Target, an HTH cro/C1-type domain-containing protein from Hyphomicrobiales: MDSGLFLCFFNEMFPSGRILKAARVGMGLNPDEVAEEAGISRASLSRLEAGSLSVSVKVADSVRKVLENYGVRFLTGDGAVGPSIRFPVDYQG

Starting binder, a nanobody (VHH) numbered sequentially along its chain: QVQLVESGGGLVQAGDSLRLSCAASGLTRPLEASGWFRQAPGREREFVASIISTGRIFYGTDSVKGRFAISRDNAKNTMYLQMNSLKPEDTAVYYCAALQYDDSDELYEYWGQGTQVTVSS

The site had a hydrophobic helical face near the target's N-terminus (Leu5, Phe6, Leu7, Phe9, Phe10, Met13, and the adjoining Phe14) and a charged helical patch (Lys58, Asp61, Arg64, Lys65, Glu68). The nanobody covered the first with framework and CDR residues and met the second with CDR2. All structures and outcomes here were computed, with effects on binding inferred from predicted complexes and never measured. Each step was compared with the parent sequence, the best design up to that point.

## Step 1: Arg56Ser

Arg56Ser in CDR2 was predicted to diminish binding sharply. The arginine had formed salt bridges with target Asp61 and Glu68, despite lying near the like-charged Arg64. With serine, no reliable complex emerged, probably because a short, neutral side chain could replace neither bridge.

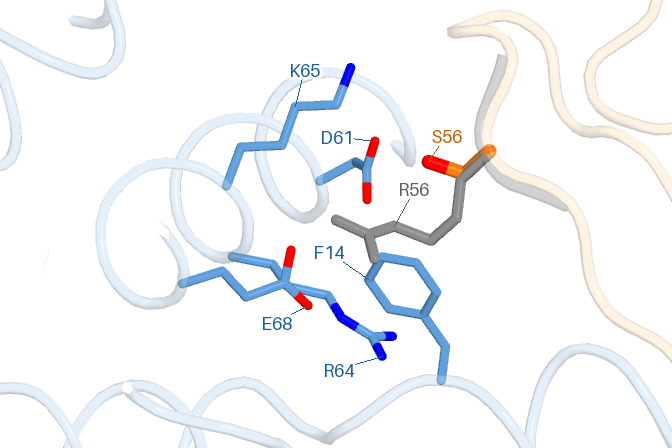
Arg56Ser (old side chain gray, new orange) overlaid on the parent's pose, with target Asp61, Arg64 and Glu68 in blue. These views use one predicted model apiece and draw its polar contacts as dashes; the discussion ignores those that don't recur across predictions.

## Step 2: Ser53Asn

Ser53Asn in CDR2 scored below the parent sequence. Serine had only grazed target Lys58, and asparagine brushed Val57 and Lys58 without a firm interaction. Binder Trp111 also picked up target Met1. These small differences did not explain the decline.

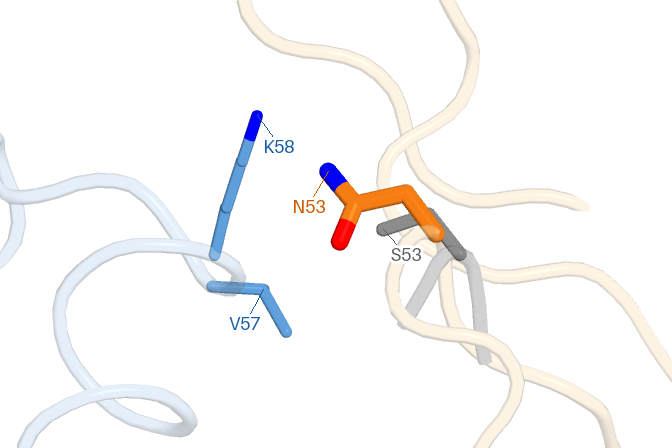
Ser53Asn beside target Val57 and Lys58.

## Step 3: Ala33Arg

Ala33Arg in CDR1 was expected to reduce affinity severely. Alanine had rested against target Phe6, whereas the variant could not be placed with confidence. A long, charged side chain was likely a poor match for this aromatic surface.

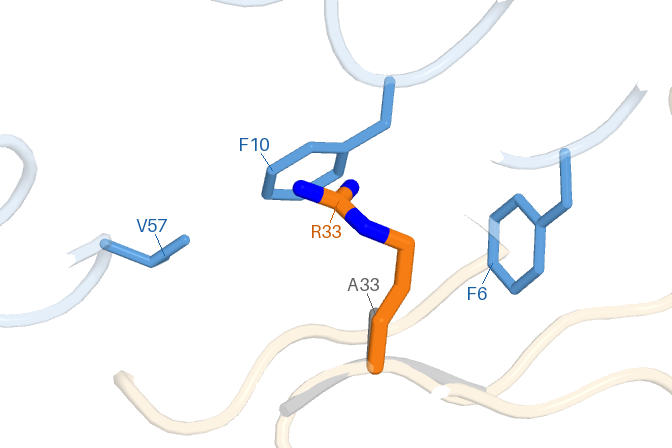
Ala33Arg superimposed on the parent's pose, near target Phe6, Phe10 and Val57.

## Step 4: Ala33Leu

Ala33Leu came out ahead in the prediction and entered the parent sequence. Leucine kept the contact with target Phe6 and extended it to Phe10, which binder Leu99 stopped touching. Binder Arg45, Tyr95 and Trp111 gained contacts with target Met1. Set beside the arginine result, this suggested that position 33 had room for a larger side chain of a nonpolar kind.

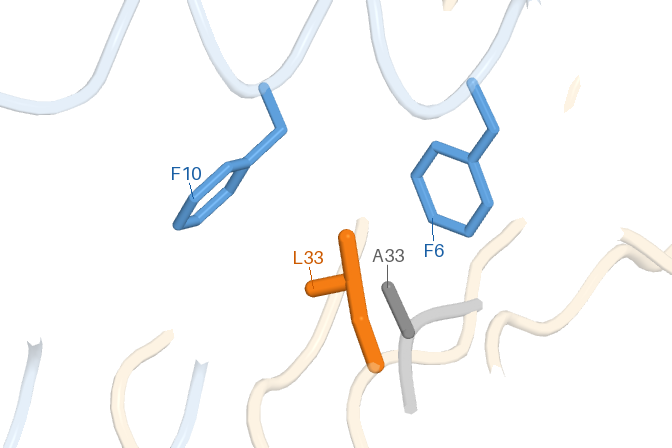
Ala33Leu with target Phe6 and Phe10.

## Step 5: Tyr101Gly

Tyr101Gly in CDR3 was predicted to be very harmful. The tyrosine had lain against target Ser56, in the loop preceding the charged helix, and without it the docking became uncertain. Glycine removed that packing surface and may also have made CDR3 too flexible.

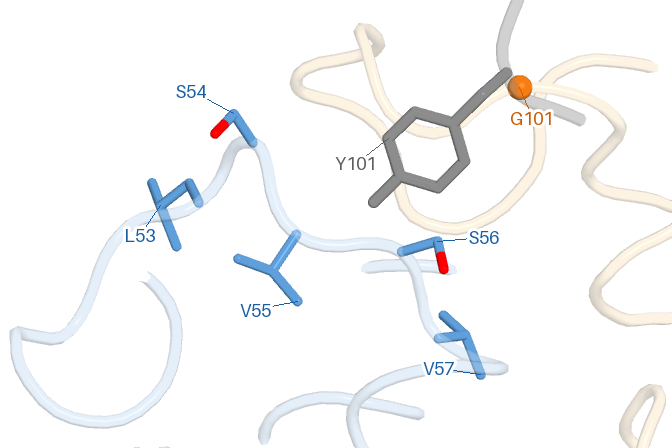
Tyr101Gly laid over the parent's pose, alongside target Leu53 through Val57.

## Step 6: Ile52Lys

With Ile52Lys in CDR2, the design scored far below the parent sequence. Isoleucine had nestled among target Phe10, Phe14 and Val57. The lysine variant had no dependable binding mode, plausibly because burying a charge among these hydrophobic groups was costly.

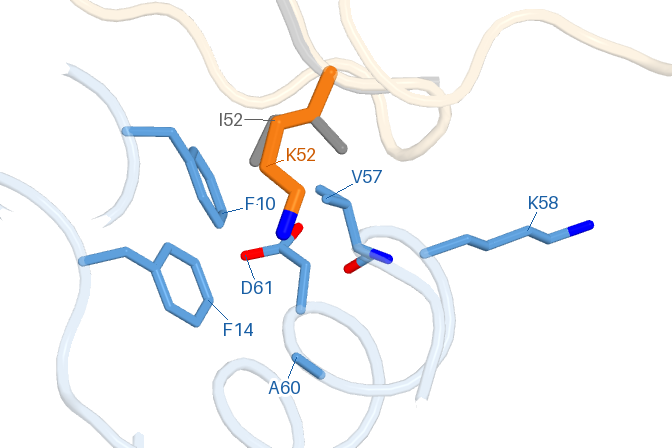
Ile52Lys overlaid on the parent's pose, with target Phe10, Phe14, Val57 and Asp61.

## Step 7: Ile52Leu+Thr54Asn

Ile52Leu+Thr54Asn, both in CDR2, was expected to reduce affinity greatly. Besides the hydrophobic contacts of Ile52, the parent had Thr54 packed against target Lys58 and Asp61, with a hydrogen bond to Asp61 and a backbone hydrogen bond to Lys65. The variant gave no convincing complex. Both changes kept the general chemistry but removed a beta-branched side chain, so shape may have mattered, although their effects could not be separated.

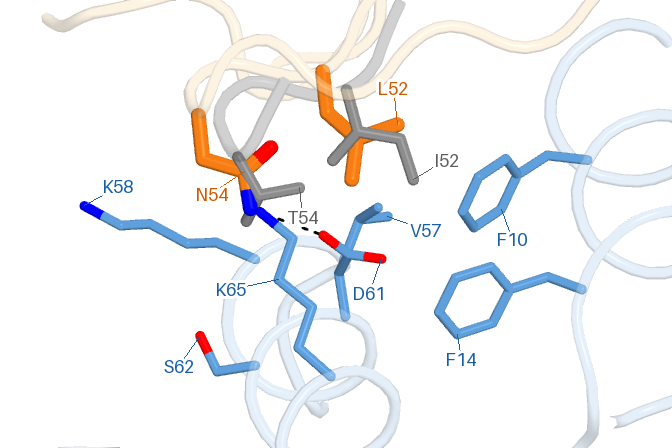
Ile52Leu+Thr54Asn near target Phe10, Phe14, Lys58, Asp61 and Lys65.

## Step 8: Arg56Gln+Leu99Ile

Arg56Gln+Leu99Ile came out far behind in the prediction. Glutamine lost both salt bridges and only skimmed target Arg64, while Ile99 in CDR3 touched Phe6 and Leu7 as leucine had. Binder Ile52 also lost target Phe14, and binder Tyr95 lost Met1. The missing bridges were a plausible cause, consistent with step 1, but Leu99Ile was never tested alone.

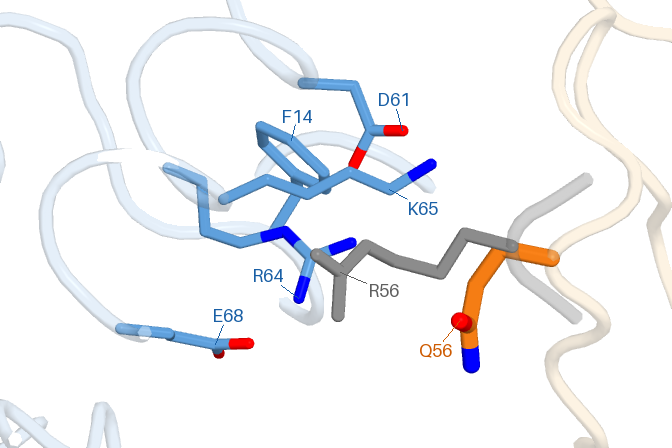
Arg56Gln with target Asp61, Arg64 and Glu68.

## Step 9: Glu32Met

Glu32Met in CDR1 was predicted to diminish binding substantially. Glutamate had hydrogen-bonded to the backbone of target Lys58, and methionine merely leaned on Val57. Binder Arg45 and Tyr95 lost target Met1, and binder Ile52 lost Phe14. Backbone NH groups near the start of a helix often lack partners, which may explain why a carboxylate suited this spot.

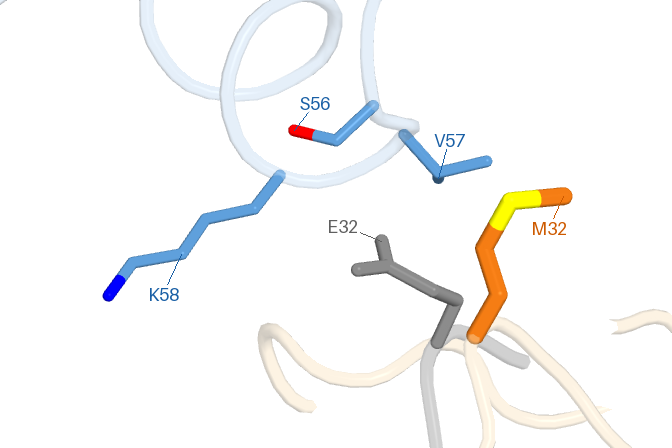
Glu32Met next to target Ser56, Val57 and Lys58.

## Step 10: Arg56Lys

Arg56Lys scored far below the parent sequence. Lysine kept the positive charge but bridged to neither target Asp61 nor Glu68, and remained against the like-charged Arg64. Binder Glu32 gained target Val57, while binder Ile52 lost Phe14. Charge alone was apparently insufficient: arginine's reach and broad guanidinium group seemed necessary to engage both acids.

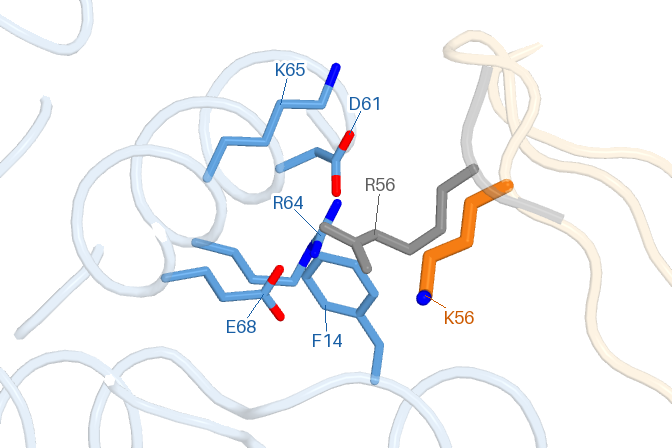
Arg56Lys among target Asp61, Arg64 and Glu68.

## Step 11: Leu99Phe

Leu99Phe in CDR3 was predicted to be harmful. Both side chains packed against target Phe6 and Leu7, so the contacts offered no clear explanation. The rigid ring added bulk without finding a new partner and may have fitted less well.

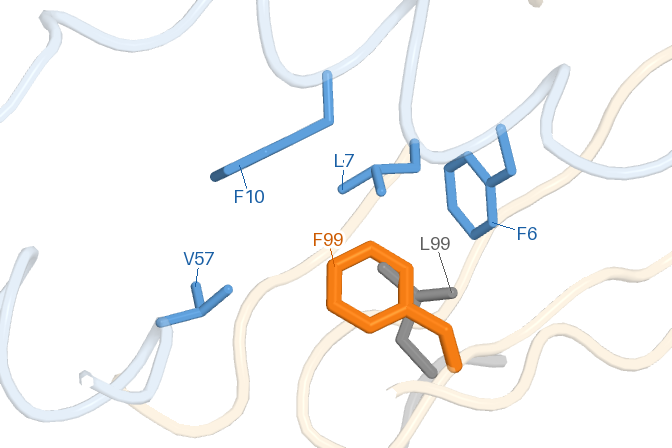
Leu99Phe near target Phe6, Leu7 and Phe10.

## Step 12: Tyr108Pro

Tyr108Pro in CDR3 was expected to enhance affinity and was carried forward. Neither residue made a consistent contact with the target, so any benefit was presumably indirect. Proline restricts the backbone and may have steadied the loop between binder Leu107, which touched target Leu7, and binder Glu109, which hydrogen-bonded to the backbone of target Gly4 through Leu7.

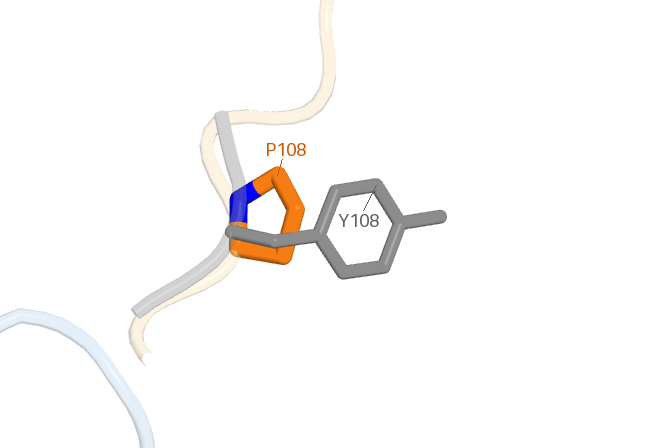
Tyr108Pro, with no target residue near enough to draw.

## Step 13: Tyr101His+Leu107Phe

Tyr101His+Leu107Phe, both in CDR3, was predicted to boost binding, and the pair joined the parent sequence. Tyr101 had by then packed along target Val55, Ser56 and Val57. Histidine kept only Ser56 of these but added a hydrogen bond to the backbone of Ser54. Phe107 retained leucine's contact with target Leu7 and also reached Ser54 and Ser56, while binder Asp105 gained a salt bridge with target Arg47. CDR3 seemed to grip this target loop better, though neither change could be credited alone.

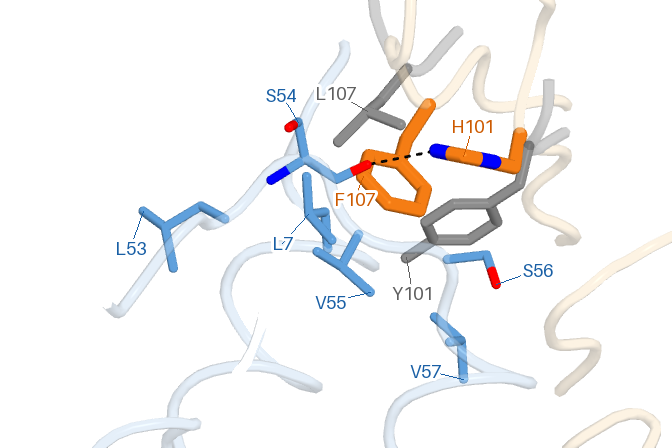
Tyr101His+Leu107Phe with target Leu7, Ser54, Val55, Ser56 and Val57.

## Step 14: Ser34Asn

Ser34Asn in CDR1 fell far behind in the prediction. Both residues made only marginal contact with target Phe6. Elsewhere, binder Glu32 lost its hydrogen bond to the target's Lys58 backbone, and the Asp105 bridge to target Arg47 disappeared. Packing on target Ser54 passed from binder Phe107 to His101. The larger side chain may have displaced the surrounding loops.

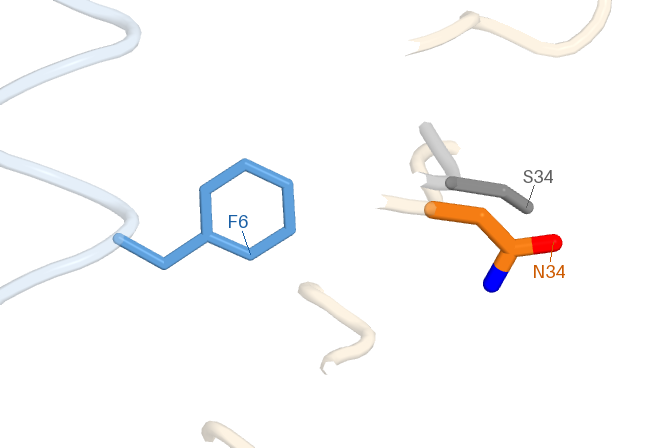
Ser34Asn beside target Phe6.

## Step 15: Ser34Asp+Ile52Thr

Ser34Asp+Ile52Thr was expected to reduce affinity drastically. In the parent, Ser34 had grazed target Phe6, and Ile52 had packed against Phe10, Phe14, Val57 and Asp61. No trustworthy arrangement was found for the variant. A charge near Phe6, a smaller and more polar residue at position 52, or both could have been responsible.

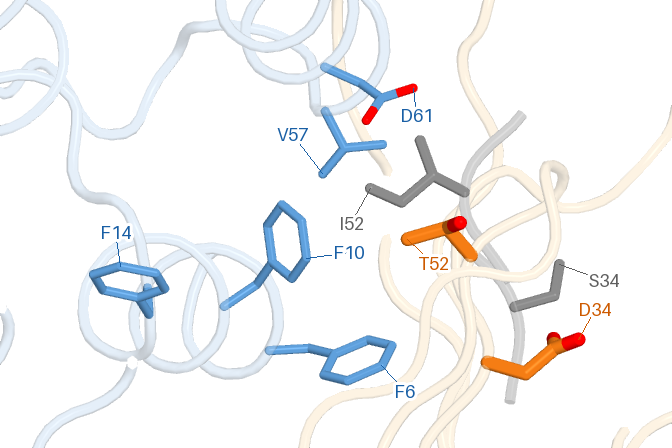
Ser34Asp+Ile52Thr near target Phe6, Phe10, Phe14 and Val57.

## Step 16: Glu32Asp+Phe58Trp

Glu32Asp+Phe58Trp scored below the parent sequence. Aspartate preserved the hydrogen bonds that glutamate was now making to the backbone of target Val57 and Lys58, but its packing moved from Ser56 to Lys58. In CDR2, tryptophan kept target Met13 and Phe14 and exchanged Phe10 for Phe9. Binder Ile52 lost Phe10 and Phe107 lost Ser54 and Ser56, while Leu33, Leu99 and His101 gained target Val57, Phe10 and Ser54, respectively. The reshuffled packing did not single out either change as the cause.

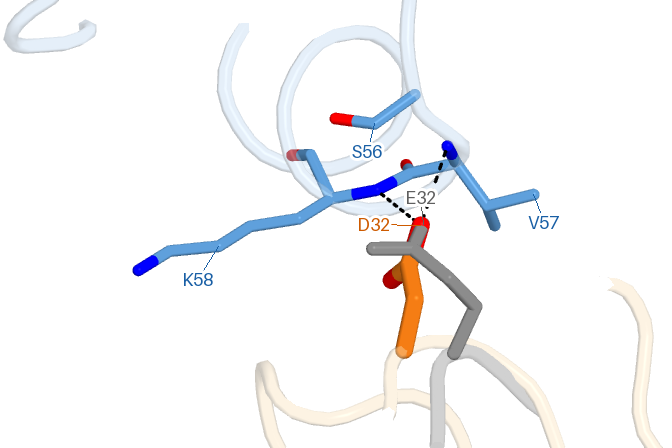
Glu32Asp with target Ser56, Val57 and Lys58.

## The resulting design

The best design overall, Ala33Leu+Tyr101His+Leu107Phe+Tyr108Pro, scored far above the starting nanobody and had a confidently predicted interface.

Its sequence: QVQLVESGGGLVQAGDSLRLSCAASGLTRPLELSGWFRQAPGREREFVASIISTGRIFYGTDSVKGRFAISRDNAKNTMYLQMNSLKPEDTAVYYCAALQHDDSDEFPEYWGQGTQVTVSS

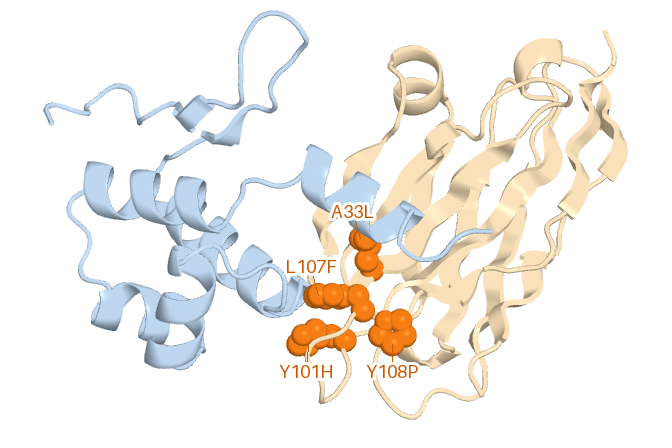
The final complex, with the target pale blue, the binder pale orange and the changed side chains as orange spheres.

## What the predictions favored

On the target's hydrophobic face, the predictions favored nonpolar binder side chains of fitting size: leucine at 33 against Phe6 and Phe10, isoleucine at 52 against Phe10, Phe14 and Val57, and leucine at 99 against Phe6 and Leu7. Binder Phe58 and framework Phe37, Phe47 and Trp111 completed this cover, and Glu109 bound the target's N-terminal backbone, though none of these was varied alone.

Along the charged helix, they favored arginine at binder position 56 to bridge target Asp61 and Glu68, and a carboxylate at 32 for the exposed backbone of Val57 and Lys58. Binder Thr54 supplied further hydrogen bonds. In CDR3, the preferred combination was His101 with Phe107 against target Ser54 and Ser56, with proline at 108 beside them.

The changes to avoid, by these predictions, were a positive charge at binder position 33 or 52, a replacement for Arg56 (even lysine), methionine at 32, glycine at 101, and extra bulk at 34, 53 or 99.